# Reading a nanobody's grip on an alanine-rich helical surface

## The surface under the binder

What does the binder have to hold? The target is the head decoration protein from Pseudomonadota, and the surface covered is mostly helical and rich in alanine. Alanine side chains are tiny, so this ground is low and greasy, with a few charged residues around it and strand residues along one side. The binder is a nanobody, a single antibody domain that reaches its target mainly through three loops, CDR1, CDR2 and CDR3. Every structure and every verdict on binding here is computed by a model, not measured in a laboratory.

Target sequence: MPNVITESRRTAEFLISEANGHRSREEVTVTGGAYTPGTVLGRVTTSGKHTIHDPTAEDGSETAVAVLHAVVDASDGDRRATIIARDAEVNGLALSWFDGATDPQKAAGVADLAAVGIIVR

Starting nanobody: QVQLQESGGGLVQPGGSLRLSCIASGRTSSISIIGWFRQVPGKERTFVSGIMWSDDSTYYVNSVKGRFTISRDRAKNTVYLQMNSLKPEDTAVYYCAAFIFSEYNYYWGQGTQVTVSS

Modelled complex:
């Protein structure tokens, strides 16, 4: 057995607080990739499915709307997953952003999340 | 450091209007988002509206869309919140807040009371 353990991100590691009774959570359909807890998500307007928040997209996912609660692999087919969709505080250092997102793009995502009641700190 | 000074709160009847102002000073070039939170006693501060410092993109919580308008005066480093069609549920202390992405940190003003009641 190794003397050193490297752990992947854990379910809800990013979550500082949430509304009582898990009212901050939703079950949604996730598409388009494999994602870890803390991934910032957008919603595709036409399908209502969630995918990585891509600030350069034109399909609705350019707006951040949620944070992924637990690991999901939707790279070869859609999957159901739990998201944090409202009324929560999250650790900014534990969030995962679109690869190559710039700091202004991430800040815009922070403002998007604030508008749905998810406060990054 | 960023310093924020609010003004414009007060007592108003339902359906009325108020305009809040926030003057920013200090390291204002570091601001990513500036805007407003509000707090009802016994509850946490909740986001109301924000404006991106770089491009003036605006953000609103759904409960205030169409009633509140955020704007800024670049020359004065001042952010405004025009609050129209005020309701009793808008009663709160309103805080100006500036988010600096590189610090993952909010800087706060002192708060200004808005009271909407008959």
């Amino acid at each position: 057995m190794p003397n050193v353990i490297t752990e992947s991100r854990r379910t809800a590691e990013f979550l500082i607080s949430e509304a009582n009774g898990h009212r901050s959570r939703e079950e949604v359909t996730v598409t388009g990739g494999a994602y870890t807890p803390g991934t910032v998500l957008g919603r595709v307007t036409t399908s209502g499915k969630h995918t990585i928040h891509d600030p350069t997209a034109e399909d609705g996912s350019e707006t951040a709307v949620a944070v992924l609660h637990a690991v999901v692999d939707a790279s070869d087919g859609d999957r159901r997953a739990t998201i944090i969709a409202r009324d929560a505080e999250v650790n900014g250092l534990a969030l995962s952003w679109f690869d190559g997102a710039t700091d202004p793009q991430k800040a815009a995502g922070v403002a998007d999340l604030a508008a749905v009641g998810i406060i990054v700190r | 450091q960023v310093q924020l000074q609010e003004s414009g709160g007060g007592l108003v009847q339902p359906g009325g209007s108020l305009r809040l102002s926030c003057i920013a000073s200090g390291r204002t070039s570091s601001i990513s988002i500036i805007g407003w939170f509000r707090q009802v006693p016994g509850k946490e501060r909740t986001f109301v509206s924000g404006i991106m410092w770089s491009d003036d993109s605006t953000y609103y919580v759904n409960s205030v869309k169409g009633r509140f308008t955020i704007s800024r005066d670049r020359a004065k480093n001042t952010v405004y919140l025009q609050m129209n069609s005020l309701k009793p549920e808008d009663t709160a202390v309103y805080y100006c807040a500036a988010f600096i992405f590189s610090e993952y940190n909010y800087y706060w003003g002192q708060g200004t009371q808005v009271t909407v009641s008959s």

Residues are numbered sequentially along each chain, not by an antibody scheme.

In the starting model, the binder's Ile33 (CDR1), Met52 (CDR2) and Phe99 and Phe101 (CDR3) sit over the target's Ala107, Ala108, Val110 and Ala111. Binder Tyr59 (CDR2) covers target Ala111 and Asp112, while binder Tyr104 (CDR3) lies against Gly92, Leu93 and Val120. The framework joins in: binder Phe47 meets Ala114 and Ala115, and Phe37 meets Ile119. This design is our first lead.

## CDR3 and CDR2 over the helical surface

Q: Would the variant with valine in place of Phe99 hurt the binder's grip on the target?

A: Yes, it is predicted to weaken binding by a large margin, so the starting design stays the current lead. Phe99 is in CDR3, with its ring against target Val110. With valine there, the model finds no binding arrangement it trusts, so there are no new contacts to read. A likely reason is size: valine is much smaller than phenylalanine and has no ring to cover Val110.

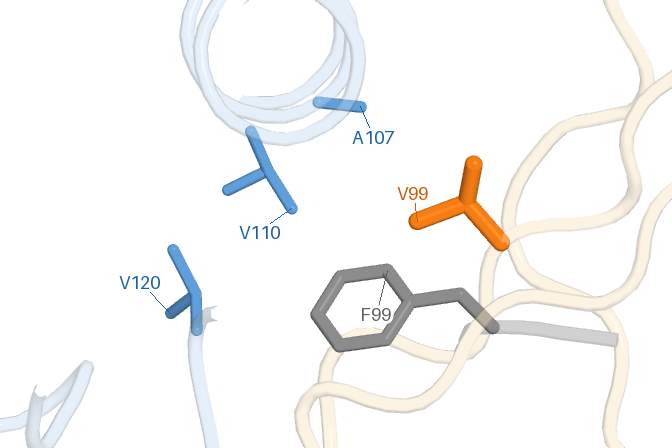
Valine in place of binder Phe99, with the old side chain in gray, the new one in orange and target residues Ala107, Val110 and Val120 in blue. In every panel, a dashed line is a polar contact in that particular model; the discussion ignores those that don't recur across predictions.

Q: Following histidine in place of Tyr59, how does the binder compare with the current lead in its binding to the target?

A: It is predicted to bind worse, and the lead is unchanged. Tyr59, in CDR2, rests on target Ala111 and Asp112. Histidine keeps both contacts and even adds a hydrogen bond to Asp112, yet the forecast still falls. Perhaps the smaller, more polar ring covers this spot less well than tyrosine's, and the extra bond doesn't make up for it.

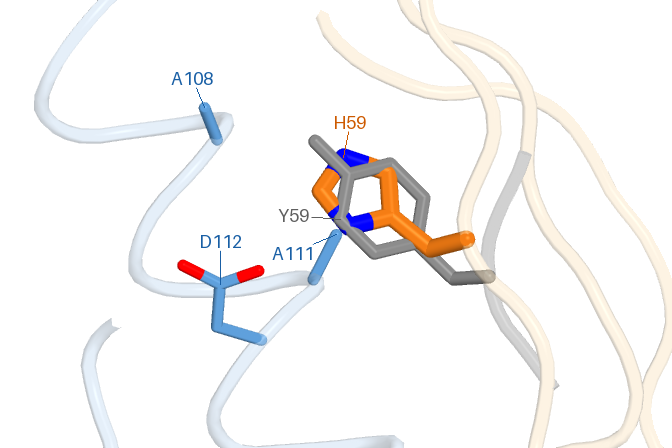
Histidine in place of binder Tyr59, near target residues Ala108, Ala111 and Asp112.

Q: Before I put lysine in place of Tyr106 on the order sheet, tell me: does it hurt binding to the target?

A: Yes, predicted binding suffers badly, and the lead stays put. Tyr106 is in CDR3, where it only grazes target Val110, Ile119 and Val120. The lysine variant leaves the model without a dependable pose. All three neighbors are greasy, so a charged chain replacing an aromatic ring is a plausible culprit. Even a light contact can sit in a sensitive place.

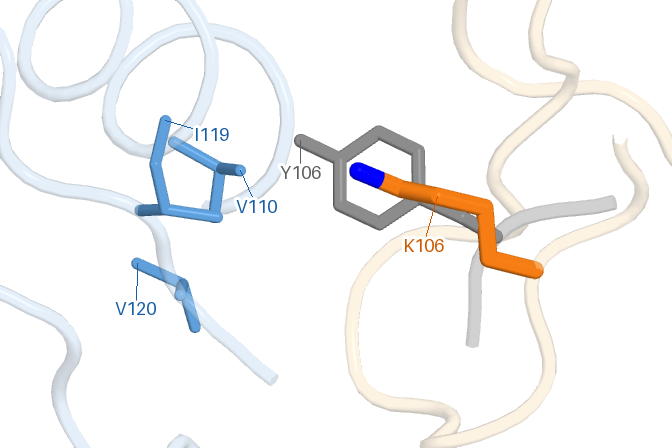
Lysine in place of binder Tyr106, laid onto the earlier design's pose, near target residues Val110, Ile119 and Val120.

Q: Is the variant with leucine in place of Tyr59 worse at binding the target than the current lead?

A: Yes, it is predicted to be much worse, and it is not carried forward. We are back at the CDR2 residue over target Ala111 and Asp112. Leucine is greasy, which might seem to suit an alanine surface, but the model can't place this variant with confidence. What leucine lacks is an aromatic ring, and that may be what the position needs.

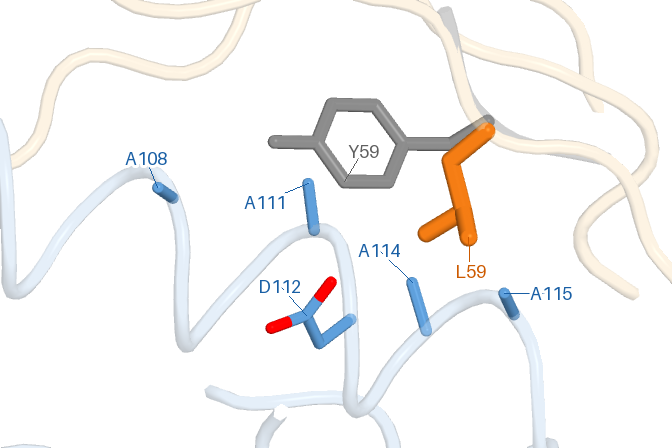
Leucine in place of binder Tyr59, laid onto the earlier design's pose, near target residues Ala108, Ala111, Asp112, Ala114 and Ala115.

## CDR1 beside Ala107

Q: Assess whether the variant with aspartate in place of Ser32 is likely to gain or lose affinity for the target.

A: It is likely to lose affinity, by the model's estimate, so the lead holds. Ser32 is a small CDR1 residue that lightly brushes target Ala107. Aspartate makes a fuller contact with the same alanine, but more contact is not the same as better contact. The probable trouble is a negative charge pressed against a nonpolar methyl group.

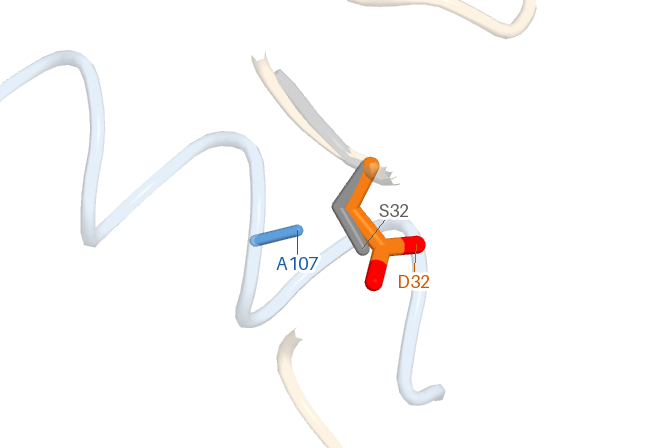
Aspartate in place of binder Ser32, near target residue Ala107.

Q: Would the variant with arginine in place of Ser32 hurt the binder's grip on the target?

A: Yes, the prediction is of much weaker binding, and the lead remains. If a negative charge is unwelcome beside target Ala107, does a positive one do better? Here it does not: the model reaches no reliable pose at all. Arginine is both charged and far bulkier than serine, and either feature could be to blame.

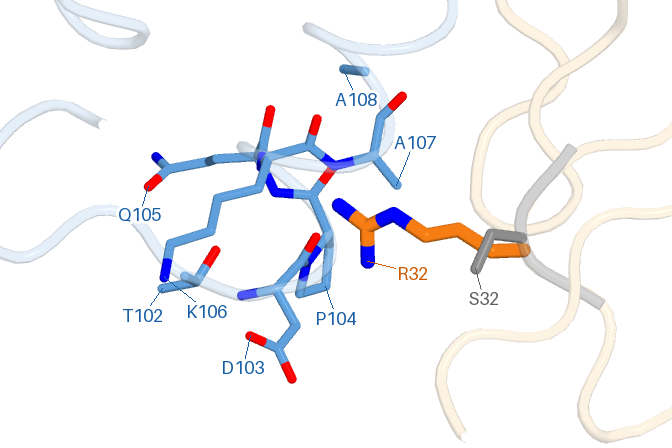
Arginine in place of binder Ser32, laid onto the earlier design's pose, near target residues from Thr102 to Ala108.

Q: Following valine in place of Ile33, how does the binder compare with the current lead in its binding to the target?

A: It is predicted to bind far worse, so isoleucine stays. Ile33 is in CDR1, against target Val110 and Ala111. Valine keeps Ala111, loses Val110 and touches Ala107 instead. The change is a single carbon, yet the modelled cost is large. Valine may simply be too short to fill the space here.

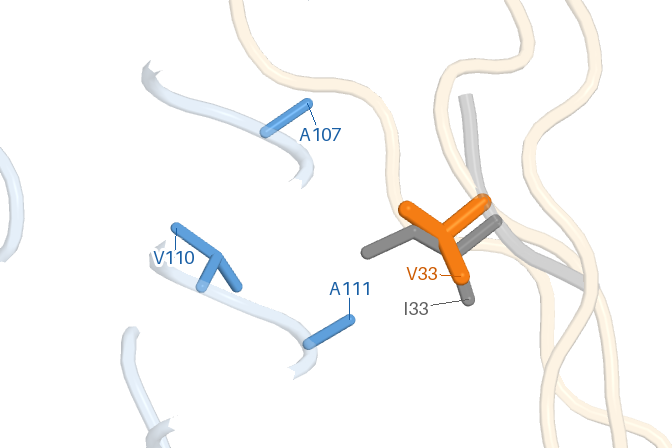
Valine in place of binder Ile33, near target residues Ala107, Val110 and Ala111.

## CDR2 and CDR1 over the alanines

Q: Before I put leucine in place of Met52 on the order sheet, tell me: does it hurt binding to the target?

A: No, it is actually predicted to help, and this variant becomes the current lead. Residue 52 is in CDR2, over target Ala107 and Ala108. Leucine touches the same two alanines as methionine did, so the list of contacts doesn't explain the gain. What we can say is that a greasy side chain of similar size still suits this greasy patch.

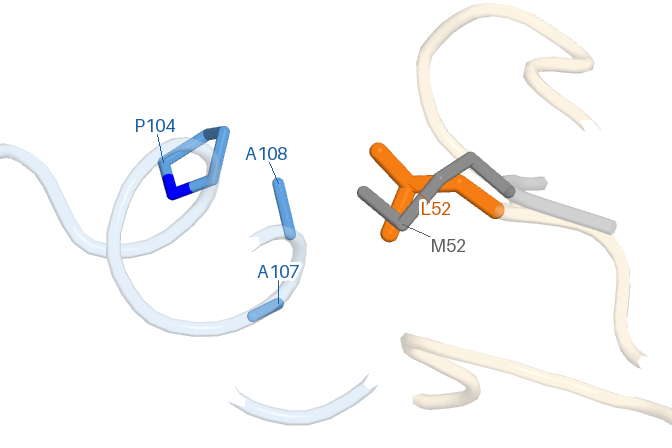
Leucine in place of binder Met52, near target residues Pro104, Ala107 and Ala108.

Q: Is the variant with isoleucine in place of Leu52 worse at binding the target than the current lead?

A: Yes, it is predicted to be much worse, and Leu52 stays. Isoleucine has the same atoms as leucine, arranged differently. Firm contact with target Ala107 and Ala108 thins to a light touch that also reaches Ala111, and binder Phe101 loses its hold on Ala107. Since size and greasiness are matched, the shape of the side chain is the likely difference.

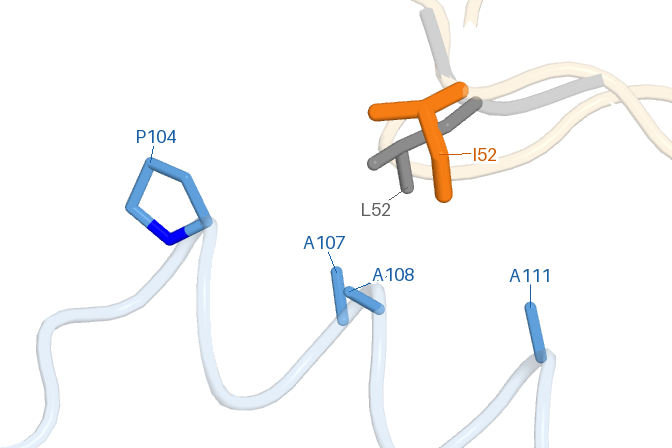
Isoleucine in place of binder Leu52, near target residues Pro104, Ala107, Ala108 and Ala111.

Q: Assess whether the variant with leucine in place of Ile33 is likely to gain or lose affinity for the target.

A: Likely neither; predicted affinity is about the same, and the lead keeps Ile33. Leucine stays on target Ala111 but gives up Val110. Valine gave up Val110 too, with a poor forecast, so that contact alone can't be what decides. Leucine does match isoleucine in size, which fits the idea that this CDR1 position needs enough bulk.

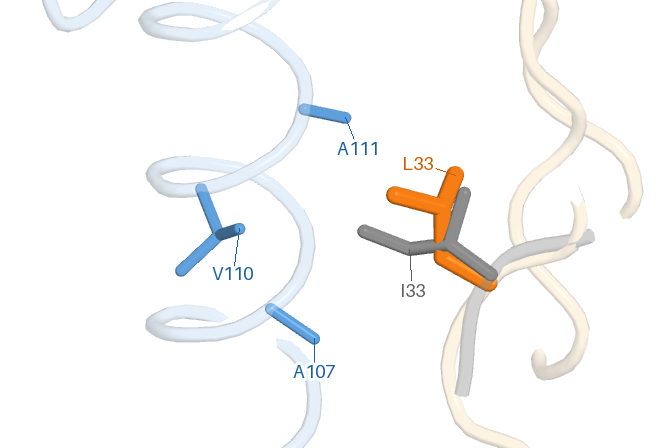
Leucine in place of binder Ile33, near target residues Ala107, Val110 and Ala111.

## The CDR3 flank and the outer loop positions

Q: Would the variant with tryptophan in place of Tyr106 hurt the binder's grip on the target?

A: Yes, it is predicted to weaken binding greatly, and the lead is kept. In the current lead, Tyr106 rests on target Ile119. Tryptophan lands elsewhere, on Ala107 and Ala111, with a hydrogen bond to the backbone of Ala107, and the whole binder sits differently. The larger ring system probably doesn't fit the old place, and the new pose is judged poorer despite its hydrogen bond.

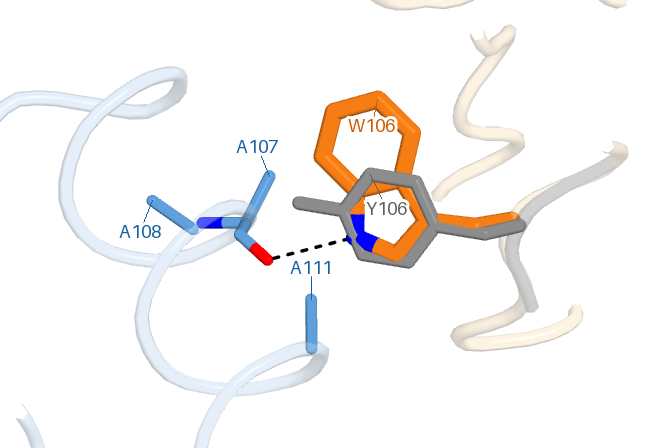
Tryptophan in place of binder Tyr106, with the old binder laid onto the new pose, near target residues Ala107, Ala108 and Ala111.

Q: Following serine in place of Trp53, how does the binder compare with the current lead in its binding to the target?

A: It is predicted to bind better, and it becomes the current lead, now carrying Leu52 and Ser53. Trp53 is in CDR2 but has no steady contact with the target, and neither does the serine. The contacts therefore can't explain the improvement. The lesson is modest: a large aromatic residue isn't needed at this spot.

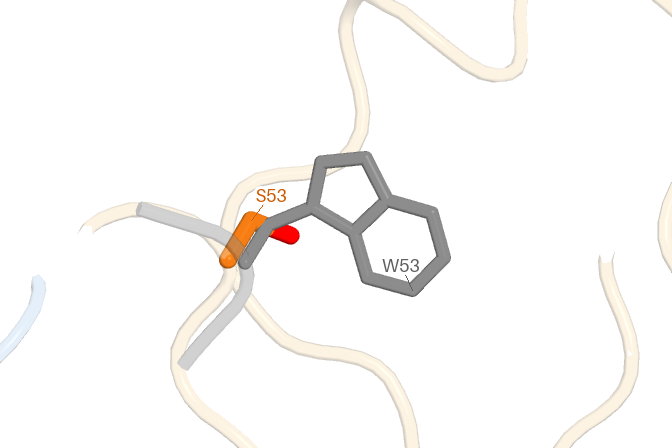
Serine in place of binder Trp53, where no target residue is close enough to be drawn.

Q: Before I put asparagine in place of Phe99 on the order sheet, tell me: does it hurt binding to the target?

A: Yes, predicted binding suffers heavily, and Phe99 remains in the lead. This is the CDR3 ring on target Val110 again. Asparagine is small and polar, and the model offers no pose worth trusting. Valine, small but greasy, fared just as badly here, so lost size and the lost ring are a better guess than polarity alone.

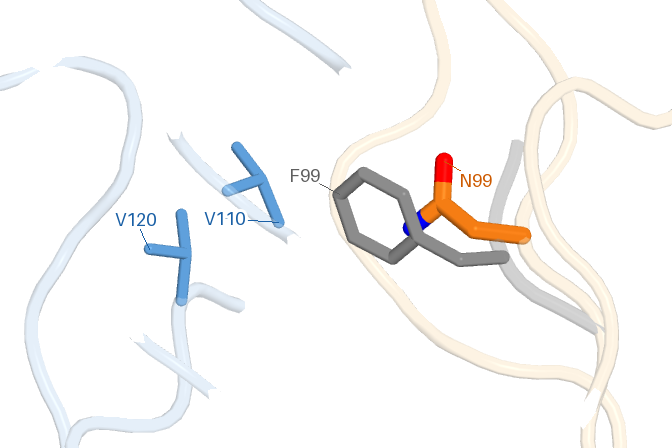
Asparagine in place of binder Phe99, laid onto the earlier design's pose, near target residues Val110 and Val120.

Q: Is the variant with phenylalanine in place of Ser29 worse at binding the target than the current lead?

A: No, it is predicted to be about equivalent, and the lead keeps Ser29. This CDR1 residue has no steady contact with the target, and the phenylalanine makes none either. A flat forecast is what we would expect from a side chain that stays out of the interface.

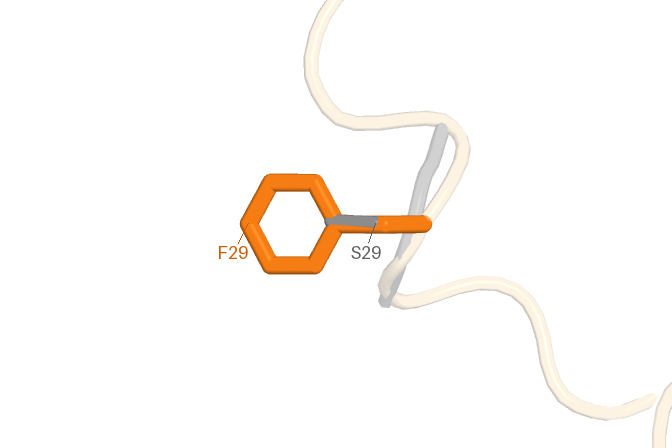
Phenylalanine in place of binder Ser29, where no target residue is close enough to be drawn.

## Positions 59 and 106 once more

Q: Assess whether the variant with glutamate in place of Tyr59 is likely to gain or lose affinity for the target.

A: It is likely to lose a great deal of affinity, according to the model, and Tyr59 stays. No confident arrangement emerges. Glutamate has no ring, and it would bring a negative charge near target Asp112, which is also negative. Like charges repel, so this probably adds to the loss of the ring.

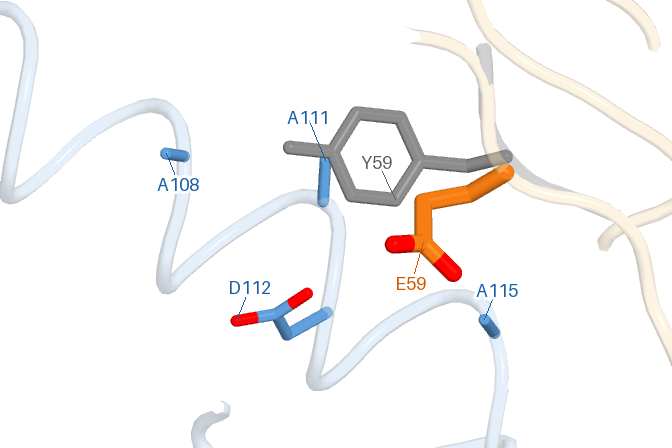
Glutamate in place of binder Tyr59, laid onto the earlier design's pose, near target residues Ala108, Ala111, Asp112 and Ala115.

Q: Would the variant with alanine in place of Tyr59 hurt the binder's grip on the target?

A: Yes, much weaker binding is predicted, and the lead is unchanged. Alanine still touches target Ala111 but no longer reaches Asp112. Elsewhere, binder Leu52 loses Ala107 and Tyr106 loses Ile119, while Tyr104 gains a hydrogen bond to the backbone of Gly92. Removing most of a large side chain seems to cost more than its own contacts.

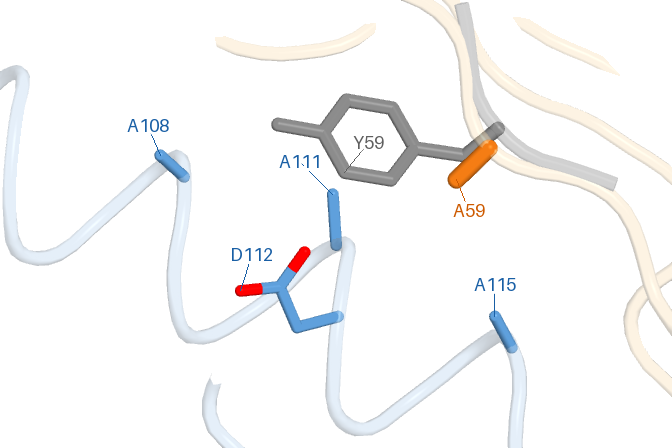
Alanine in place of binder Tyr59, near target residues Ala108, Ala111, Asp112 and Ala115.

Q: Following tryptophan in place of Tyr106, now with Ser53 in the background, how does the binder compare with the current lead in its binding to the target?

A: It is again predicted to bind far worse, and Tyr106 stays. Does the new background rescue the mutation? No: tryptophan leaves target Ile119, settles on Ala107 and Ala111 with a hydrogen bond to the backbone of Ala107, and the pose shifts as before. Excess size remains the likely reason.

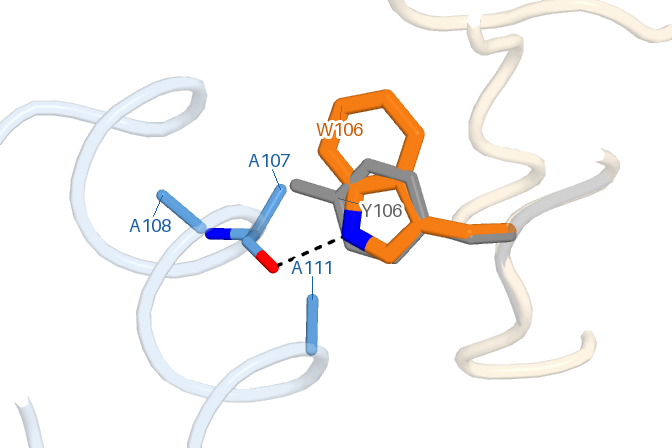
Tryptophan in place of binder Tyr106 in the Ser53 background, with the old binder laid onto the new pose, near target residues Ala107, Ala108 and Ala111.

## The CDR3 tip and its neighbor

Q: Before I put leucine in place of Phe101 on the order sheet, tell me: does it hurt binding to the target?

A: No, it is predicted to help, and it becomes the current lead. Phe101 touches target Asp103, Lys106, Ala107 and Val110; leucine keeps only the first two. Meanwhile binder Ser54 comes to rest on Pro104, and Tyr104 gains a hydrogen bond to Trp97. Perhaps the smaller side chain lets its neighbors settle closer, and their gains outweigh the direct losses.

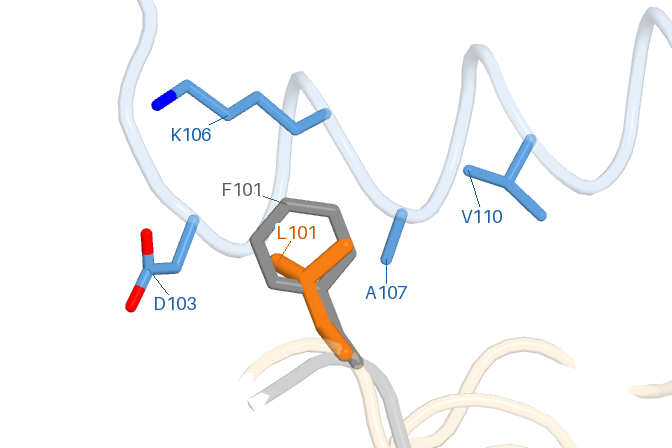
Leucine in place of binder Phe101, near target residues Asp103, Lys106, Ala107 and Val110.

Q: Is the variant with phenylalanine in place of Tyr104 worse at binding the target than the current lead?

A: No, it is predicted to be about equal, and the lead keeps Tyr104. Phenylalanine gives up the hydrogen bond to target Trp97, holds Gly92, Leu93 and Val120, and adds Arg121. Binder Glu44 also no longer sits close to target Glu89, a pairing of like charges. The ring, which both residues share, probably does most of the work here.

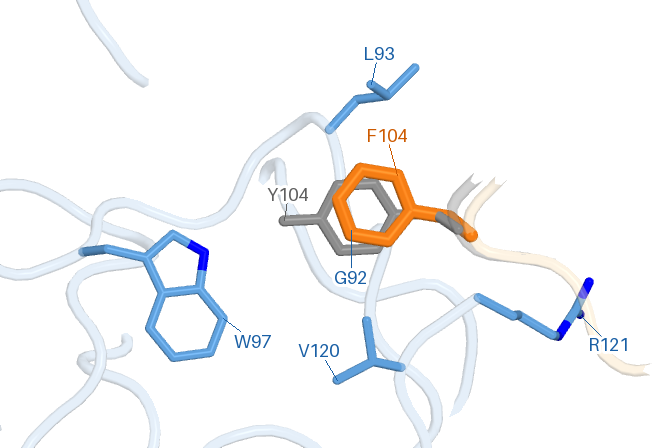
Phenylalanine in place of binder Tyr104, near target residues Gly92, Leu93, Trp97, Val120 and Arg121.

The best design overall is therefore the lead with Leu52, Ser53 and Leu101, predicted to bind far better than the starting nanobody.

Final nanobody: QVQLQESGGGLVQPGGSLRLSCIASGRTSSISIIGWFRQVPGKERTFVSGILSSDDSTYYVNSVKGRFTISRDRAKNTVYLQMNSLKPEDTAVYYCAAFILSEYNYYWGQGTQVTVSS

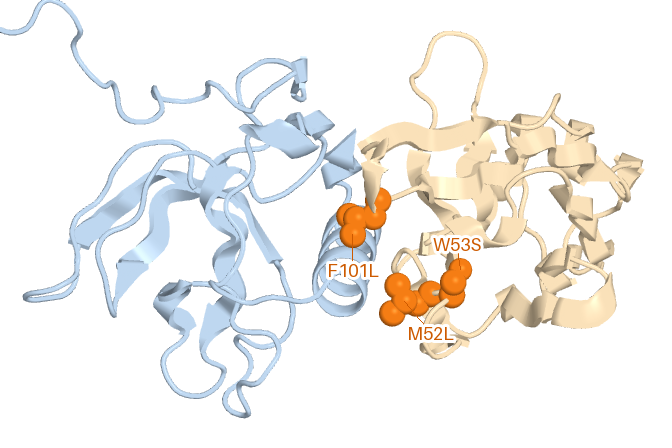
The whole final complex, with the target in pale blue, the binder in pale orange and the side chains that differ from the start as orange spheres.

## What this target wants from a binder

What do the predictions favor? Over the alanine-rich surface, greasy side chains of the right size and shape. Position 99 favors phenylalanine; both smaller replacements fail badly in the model. Position 33 accepts isoleucine or leucine, but not the shorter valine. Position 52 favors leucine over methionine, and isoleucine is a poor substitute.

Position 59 favors tyrosine above everything tried, with histidine the least damaging replacement. Position 106 also favors tyrosine: lysine and the larger tryptophan both do badly. At position 104 an aromatic ring seems to be enough, with or without the hydroxyl. At position 101 leucine is preferred to phenylalanine, a reminder that more direct contact isn't always better.

What should be avoided? Charge at position 32, beside target Ala107, and negative charge at position 59, near target Asp112. Positions 29 and 53 lie outside the steady contacts; the first tolerates change, and the second favors serine over tryptophan for reasons the contacts don't show. Binder Phe37 and Phe47 also touch the target, but neither was varied, so their importance remains an open question.